Target, an HTH LytTR-type domain-containing protein from Jiulongibacter sediminis: MRNSNTLKNPEFRKRPFEMIHVGSRTELLPSEIVLISADISYSYIHLNDGRKLLVSTNIQKLQERLLGIKEMVRVHRSHMINVKYLKTFDEKRAALKNNLSCPISRRKKINLENALNN

Starting nanobody: QVKLEESGGGLVQAGRSLRLSCAASEHLFNAPSLGWFRQAPGKERESVAVIKRVGGRTSYADSVKGRFTISRDNAKKTLYLQMNSLKPEDTAVYYCAAILGLVDPEYSWGQGTQVTVSS

Here is the predicted structure of the unmutated complex.
Amino acid sequence: MRNSNTLKNPEFRKRPFEMIHVGSRTELLPSEIVLISADISYSYIHLNDGRKLLVSTNIQKLQERLLGIKEMVRVHRSHMINVKYLKTFDEKRAALKNNLSCPISRRKKINLENALNN
Amino acid sequence: QVKLEESGGGLVQAGRSLRLSCAASEHLFNAPSLGWFRQAPGKERESVAVIKRVGGRTSYADSVKGRFTISRDNAKKTLYLQMNSLKPEDTAVYYCAAILGLVDPEYSWGQGTQVTVSS
Repeated sequence: MRNSNTLKNPEFRKRPFEMIHVGSRTELLPSEIVLISADISYSYIHLNDGRKLLVSTNIQKLQERLLGIKEMVRVHRSHMINVKYLKTFDEKRAALKNNLSCPISRRKKINLENALNN
Repeated sequence: QVKLEESGGGLVQAGRSLRLSCAASEHLFNAPSLGWFRQAPGKERESVAVIKRVGGRTSYADSVKGRFTISRDNAKKTLYLQMNSLKPEDTAVYYCAAILGLVDPEYSWGQGTQVTVSS
């Protein structure tokens, strides 16, 4: 029973197998994503290389596909961030790579704090 | 509008103590981590101590464990390094840093304060 921690597989955790579908036949590694912002029923995905994709998958579904990716955090009803690209934050906003920023809702601030406490 | 400013450096005899302070702007003080780094002449800058903003977990270089303590005062927006039992090999310029990001972080540095430990 002590071997349950051997399920981690360190080489596998280097992210080649964690691609997610984001719509429009596009797959991304979570490590490519800086910020997801909702636009009505669509989502914008801001990538670490500076590109901005518009996808038909809404932010709620993207969040569901990203379950288990500890660095991906819902911080606002309209925004999800990759904490690996978080530069700084206060009670109201997060500043991210590529001069991006987003609001942090009072209700979802705990999600960010939990992710950073890992 | 915003800098990290170290103070408290100086010349001190081996075996004695020194406390470094770093005044930080709110923006930089709110970084995910803050740290102290040092650079001796002719050497690369090295991590000395880091403190996480959330949860307050600390980490130390092996060479300073048990002798140095990093702490932060949120009301004063100040980072501290208490350096006890100083040794000549601790001689370096000490830098306060805001560590912006978790993976491939960007560093914001102070100007540094000289610590010289004489035998």

The site runs from a target loop (Val83 to Leu86) into a strand (Lys87 to Asp90), with Glu113, Leu116 and Asn117 on a nearby helix. The binder's CDR1 meets the strand, CDR2 reaches target Phe89 and the helix, and CDR3 covers the loop and target Lys87. Numbering is sequential along each chain, not by an antibody scheme. All structures and binding changes here are computed, not measured. Each variant is built on the best design so far, called the reference, and compared with it.

What does P32V + G101V do to the starting design? Computed binding stays about level, so the reference is unchanged. Val32 improves on proline's glancing contact, packing against target Leu86 and forming a backbone hydrogen bond with Lys87. Val101 trades glycine's backbone bond to target Leu86 for packing on Tyr85 and Lys87. CDR1 also loses its hydrogen bonds to target Thr88, so gains and losses may cancel.

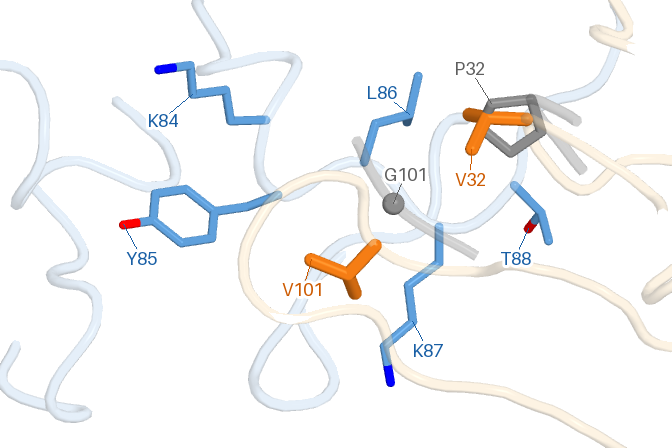
G101V and P32V beside target Lys84 to Thr88, with old side chains gray, new ones orange and target residues blue. Only one of the repeated predictions is pictured each time, with dashes for its possible hydrogen bonds; a bond that most other predictions lack is treated as absent in the text.

How does K52L + R53T + L102G fare? It scores far below the reference. Binder Lys52 only grazes the target, but Arg53 hydrogen-bonds to and rests against target Phe89, and binder Leu102 covers target Val83 and Lys84. Removing those side chains may be costly, though the variant cannot be placed reliably.

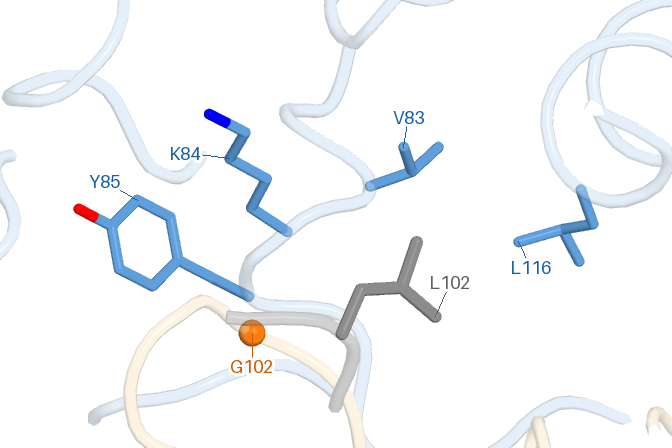
L102G, overlaid on the reference pose, near target Val83, Lys84 and Tyr85.

What about G101N alone, in CDR3? Computed binding goes down sharply. Gly101 forms a backbone hydrogen bond with target Leu86, whereas the asparagine variant has no dependable binding mode. A polar amide may be a poor match for the surface around target Tyr85.

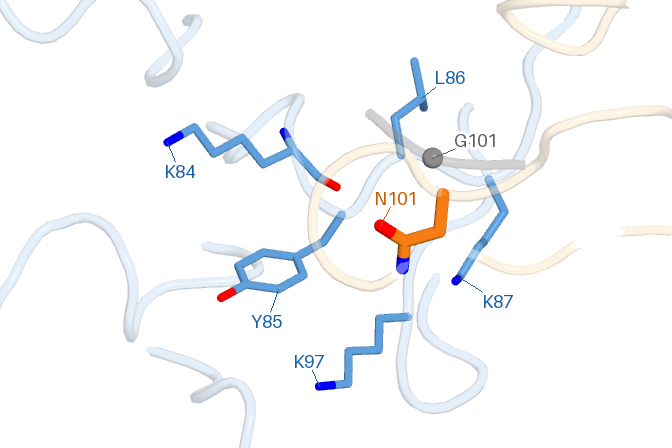
G101N, overlaid on the reference pose, near target Tyr85, Leu86 and Lys87.

Is P32Q + R53K expected to help or hurt? It is expected to help, and becomes the reference. Where proline hardly made contact, Gln32 packs against target Leu86, hydrogen-bonds to the backbone of Val83 and Leu86, and pairs its own backbone with Lys87. Lys53 still lies against target Phe89 but lacks arginine's hydrogen bond. CDR1 gives up its bonds to target Thr88, while binder Asn30 and Val54 gain contact with target Phe89. Better strand pairing may explain the gain, though neither substitution is tested alone.

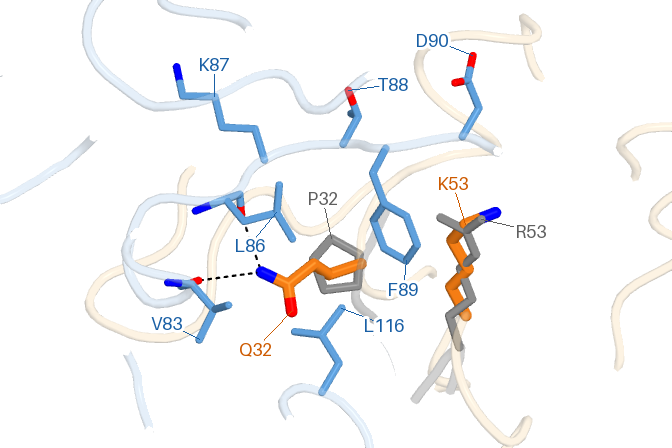
P32Q and R53K with target Val83, Leu86, Lys87 and Phe89.

Where does K53Q, in CDR2, land? It scores below the new reference. Glutamine and lysine both pack against target Phe89, so the contacts do not explain the difference.

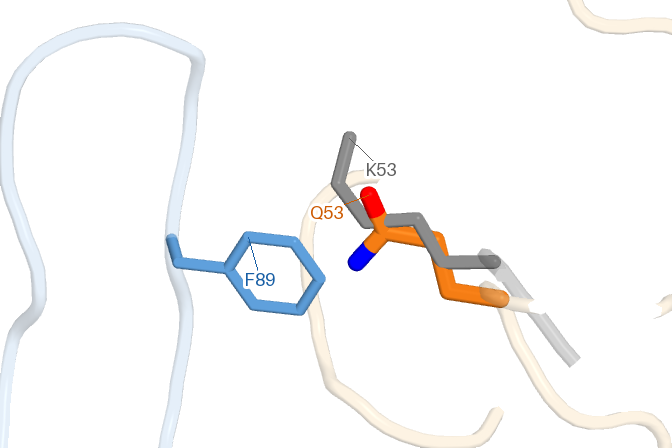
K53Q beside target Phe89.

What follows from N30G + K52T + G101H? The variant is expected to be a much weaker binder, and its placement is uncertain. In the reference, Asn30 and Gly101 form backbone bonds with target Phe89 and Leu86 respectively, while binder Lys52 is peripheral. Disturbing either bond could matter.

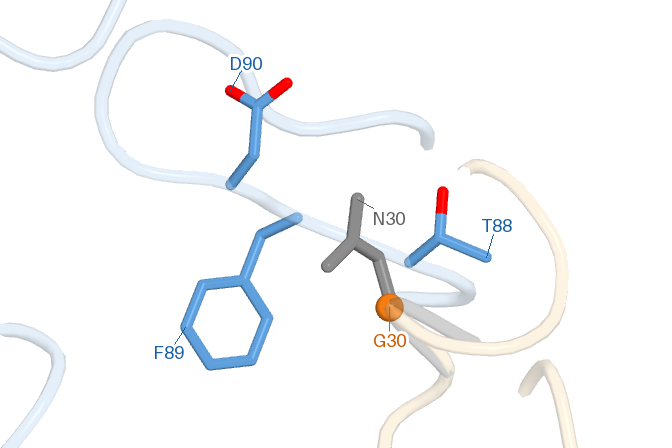
N30G, overlaid on the reference pose, near target Thr88, Phe89 and Asp90.

How does A31L + L100M compare? It scores far below the reference. Binder Ala31 brushes target Lys87 and Thr88, and binder Leu100 leans on that same lysine. Leucine at 31 might crowd the strand, but without a trustworthy structure the two effects cannot be separated.

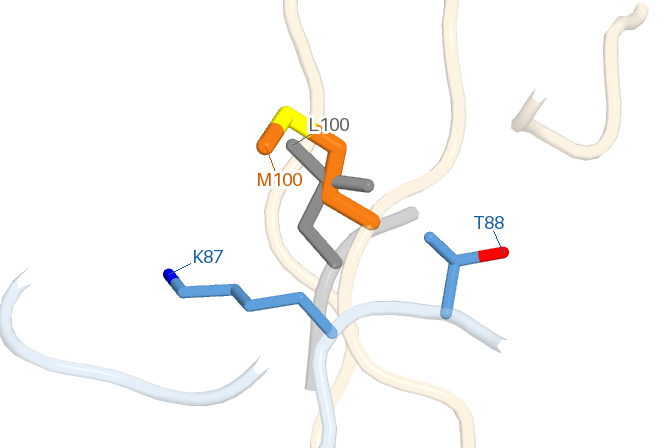
L100M beside target Lys87 and Thr88.

Which way does G101H + L102K move computed binding? It goes down steeply, and no reliable arrangement emerges. Gly101 bonds to target Leu86, and binder Leu102 lies over target Val83 and Lys84. A lysine there could be repelled by target Lys84, though histidine may also contribute.

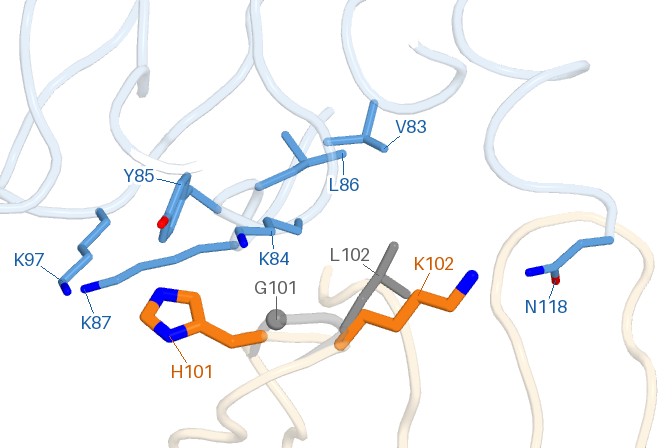
G101H and L102K with target Val83 to Lys87.

What happens with N30R, in CDR1? Computed binding goes down a long way. Arg30 keeps the backbone bond to target Phe89 and adds a salt bridge to Asp90, but its packing moves from Phe89 to Thr88 and Asp90. Binder His27 loses target Thr88, while binder Val103 gains target Tyr85. The new contacts apparently fail to repay the lost ones.

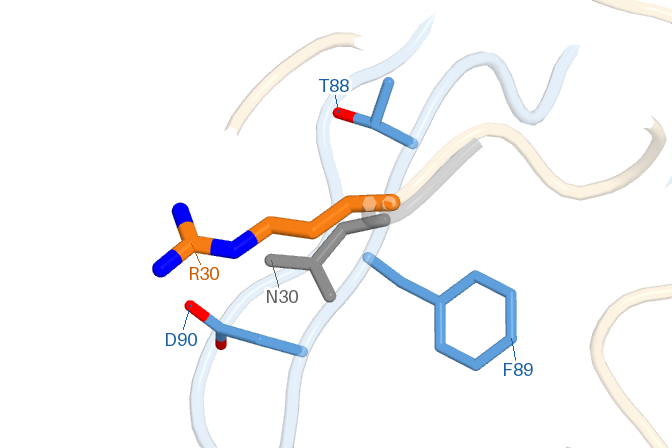
N30R beside target Thr88, Phe89 and Asp90.

And N30R + E106D? This also scores far below the reference, with no credible placement. Besides replacing Asn30 at target Phe89, it shortens the CDR3 side chain that forms a salt bridge with target Lys87. Since N30R alone is very costly, the effect of E106D is unclear.

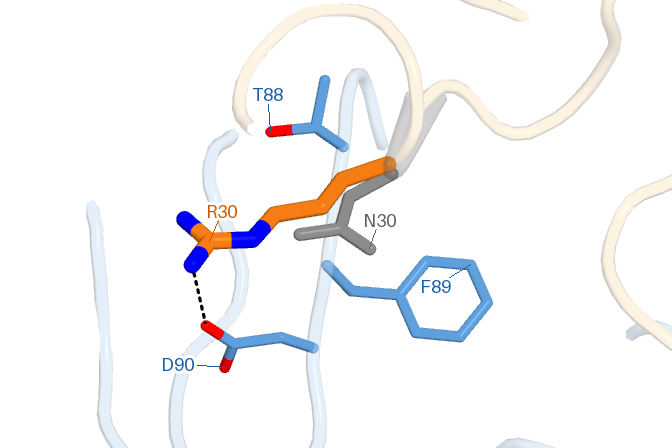
N30R in the paired variant, with target Thr88, Phe89 and Asp90.

What does N30S do? It is expected to hurt. Serine preserves the backbone bond to target Phe89 but loses asparagine's packing there, perhaps because it is too short. Binder His27 again leaves target Thr88.

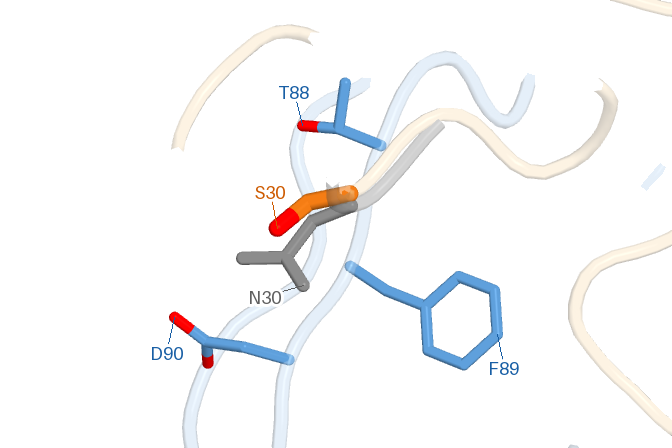
N30S beside target Thr88, Phe89 and Asp90.

How does R57K + L100I turn out? It is expected to be a much weaker binder. Neither arginine nor lysine at CDR2 position 57 holds a steady contact here. Ile100 packs against target Lys87 as leucine does, but binder Gln32 and Gly101 lose their backbone bonds to target Lys87 and Leu86, which may account for part of the drop.

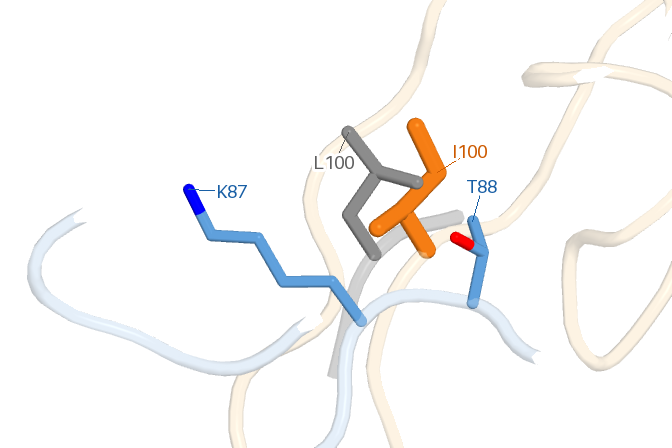
L100I in the paired variant, with target Lys87 and Thr88.

Does N30H score above or below the reference? It scores below. Histidine retains both the backbone bond and the packing at target Phe89 and also touches Asp90, so the contacts offer no clear reason.

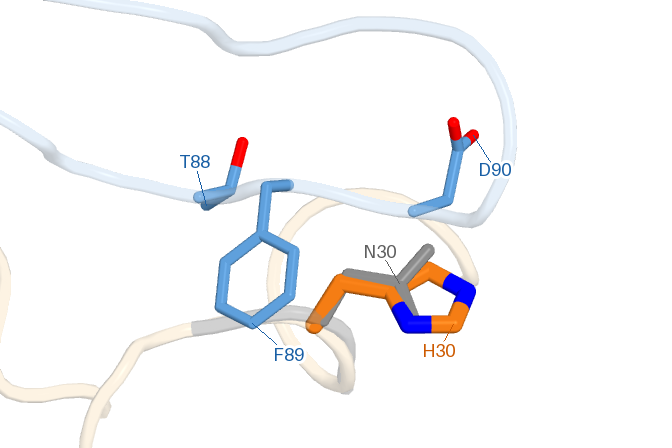
N30H beside target Thr88, Phe89 and Asp90.

What does L100I do by itself? Computed binding goes down. Packing on target Lys87 survives, but the backbone bonds of binder Gln32 and Gly101 vanish again, suggesting that a branch so near the main chain disturbs the pairing. The larger drop with R57K included hints that binder Arg57 matters too.

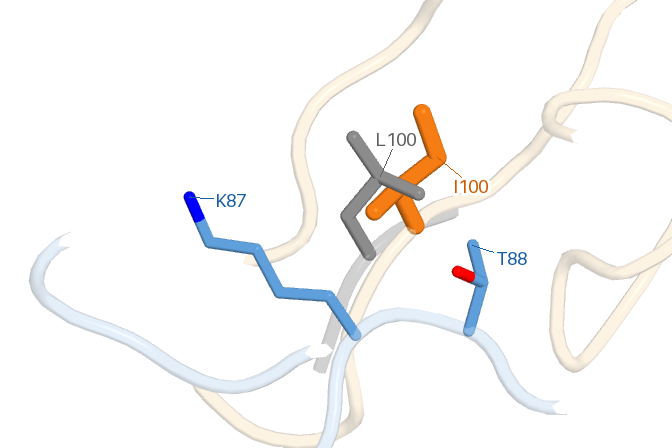
L100I beside target Lys87 and Thr88.

How does N30D fare? It is expected to be a weaker binder. Aspartate keeps asparagine's contacts with target Phe89 but brings a negative charge close to Asp90, a likely source of repulsion. Binder His27 also loses its packing on target Thr88.

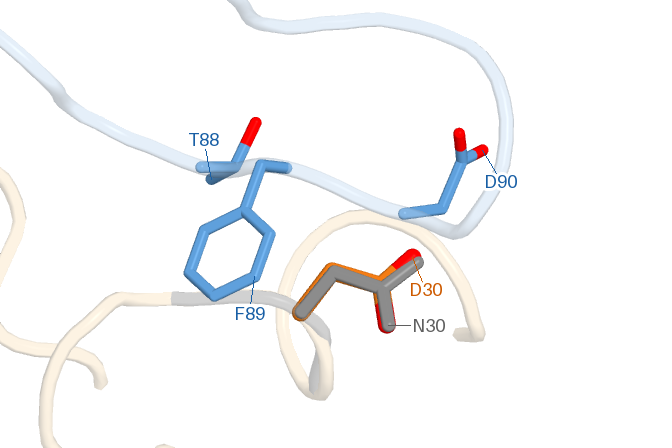
N30D beside target Thr88, Phe89 and Asp90.

What comes of G55P + L100M + G101L? Computed binding goes up, and this becomes the reference. Pro55, replacing a glycine with no steady contact, takes over target Asn117 from binder Val54. Met100 extends leucine's packing on target Lys87 to Thr88. Leu101 keeps the backbone bond to target Leu86 and adds packing on Tyr85 and Lys87, whose ring and long carbon chain can suit a nonpolar partner. No single substitution can be credited.

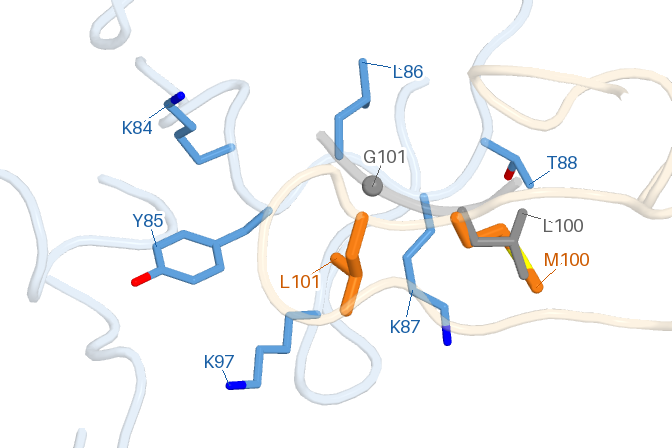
G101L and L100M with target Tyr85, Leu86, Lys87 and Thr88.

What is the effect of Q32I, in CDR1? It scores far above the reference and is kept. In that reference, Gln32 holds only its backbone bond to target Lys87. Isoleucine preserves the bond and packs against target Leu86 and Phe89, so covering this hydrophobic pair probably drives the gain.

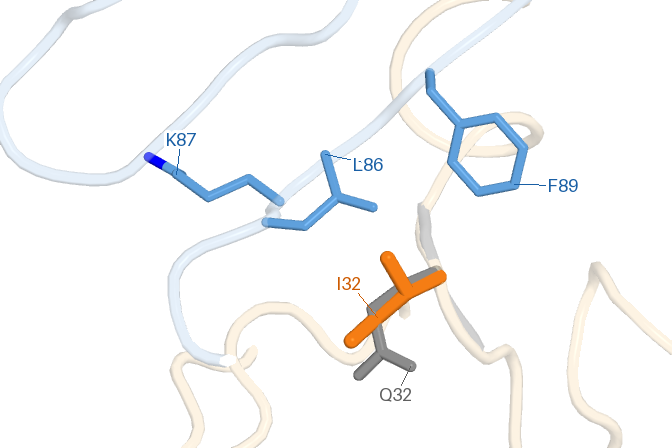
Q32I beside target Leu86, Lys87 and Phe89.

The best design overall carries P32I + R53K + G55P + L100M + G101L and is expected to be a much stronger binder than the start: QVKLEESGGGLVQAGRSLRLSCAASEHLFNAISLGWFRQAPGKERESVAVIKKVPGRTSYADSVKGRFTISRDNAKKTLYLQMNSLKPEDTAVYYCAAIMLLVDPEYSWGQGTQVTVSS

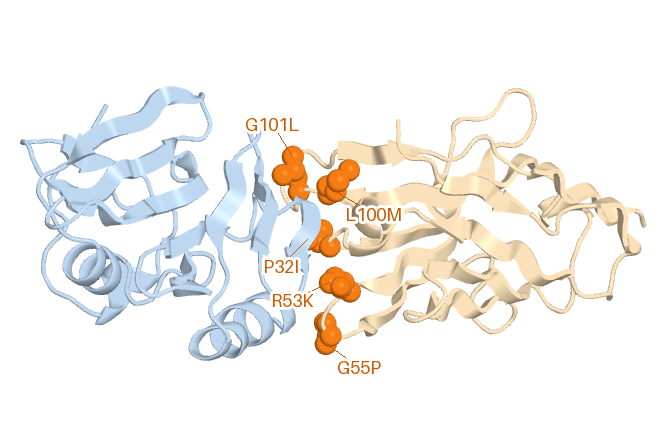
The final complex, with the target pale blue, the binder pale orange and side chains that differ from the start as orange spheres.

The predictions favor a binder that pairs its backbone with the target's loop and strand, then surrounds those bonds with nonpolar packing. In the confidently modelled final interface, binder positions 30, 32, 101 and 102 bond to the backbone of target Phe89, Lys87, Leu86 and Lys84 respectively. Single substitutions support isoleucine at binder position 32, asparagine at 30 and lysine over glutamine at 53, while Pro55, Met100 and Leu101 are supported only as a group. Binder Val54 and Leu102 supply further hydrophobic contact, Arg57 hydrogen-bonds to target Asn117, and binder Glu106 pairs with the charge of target Lys87.

On the binder, the predictions disfavor arginine, serine, histidine or aspartate at 30, isoleucine at 100 and asparagine at 101. Histidine at 101 and glycine or lysine at 102 also look risky, though they appear only alongside other substitutions.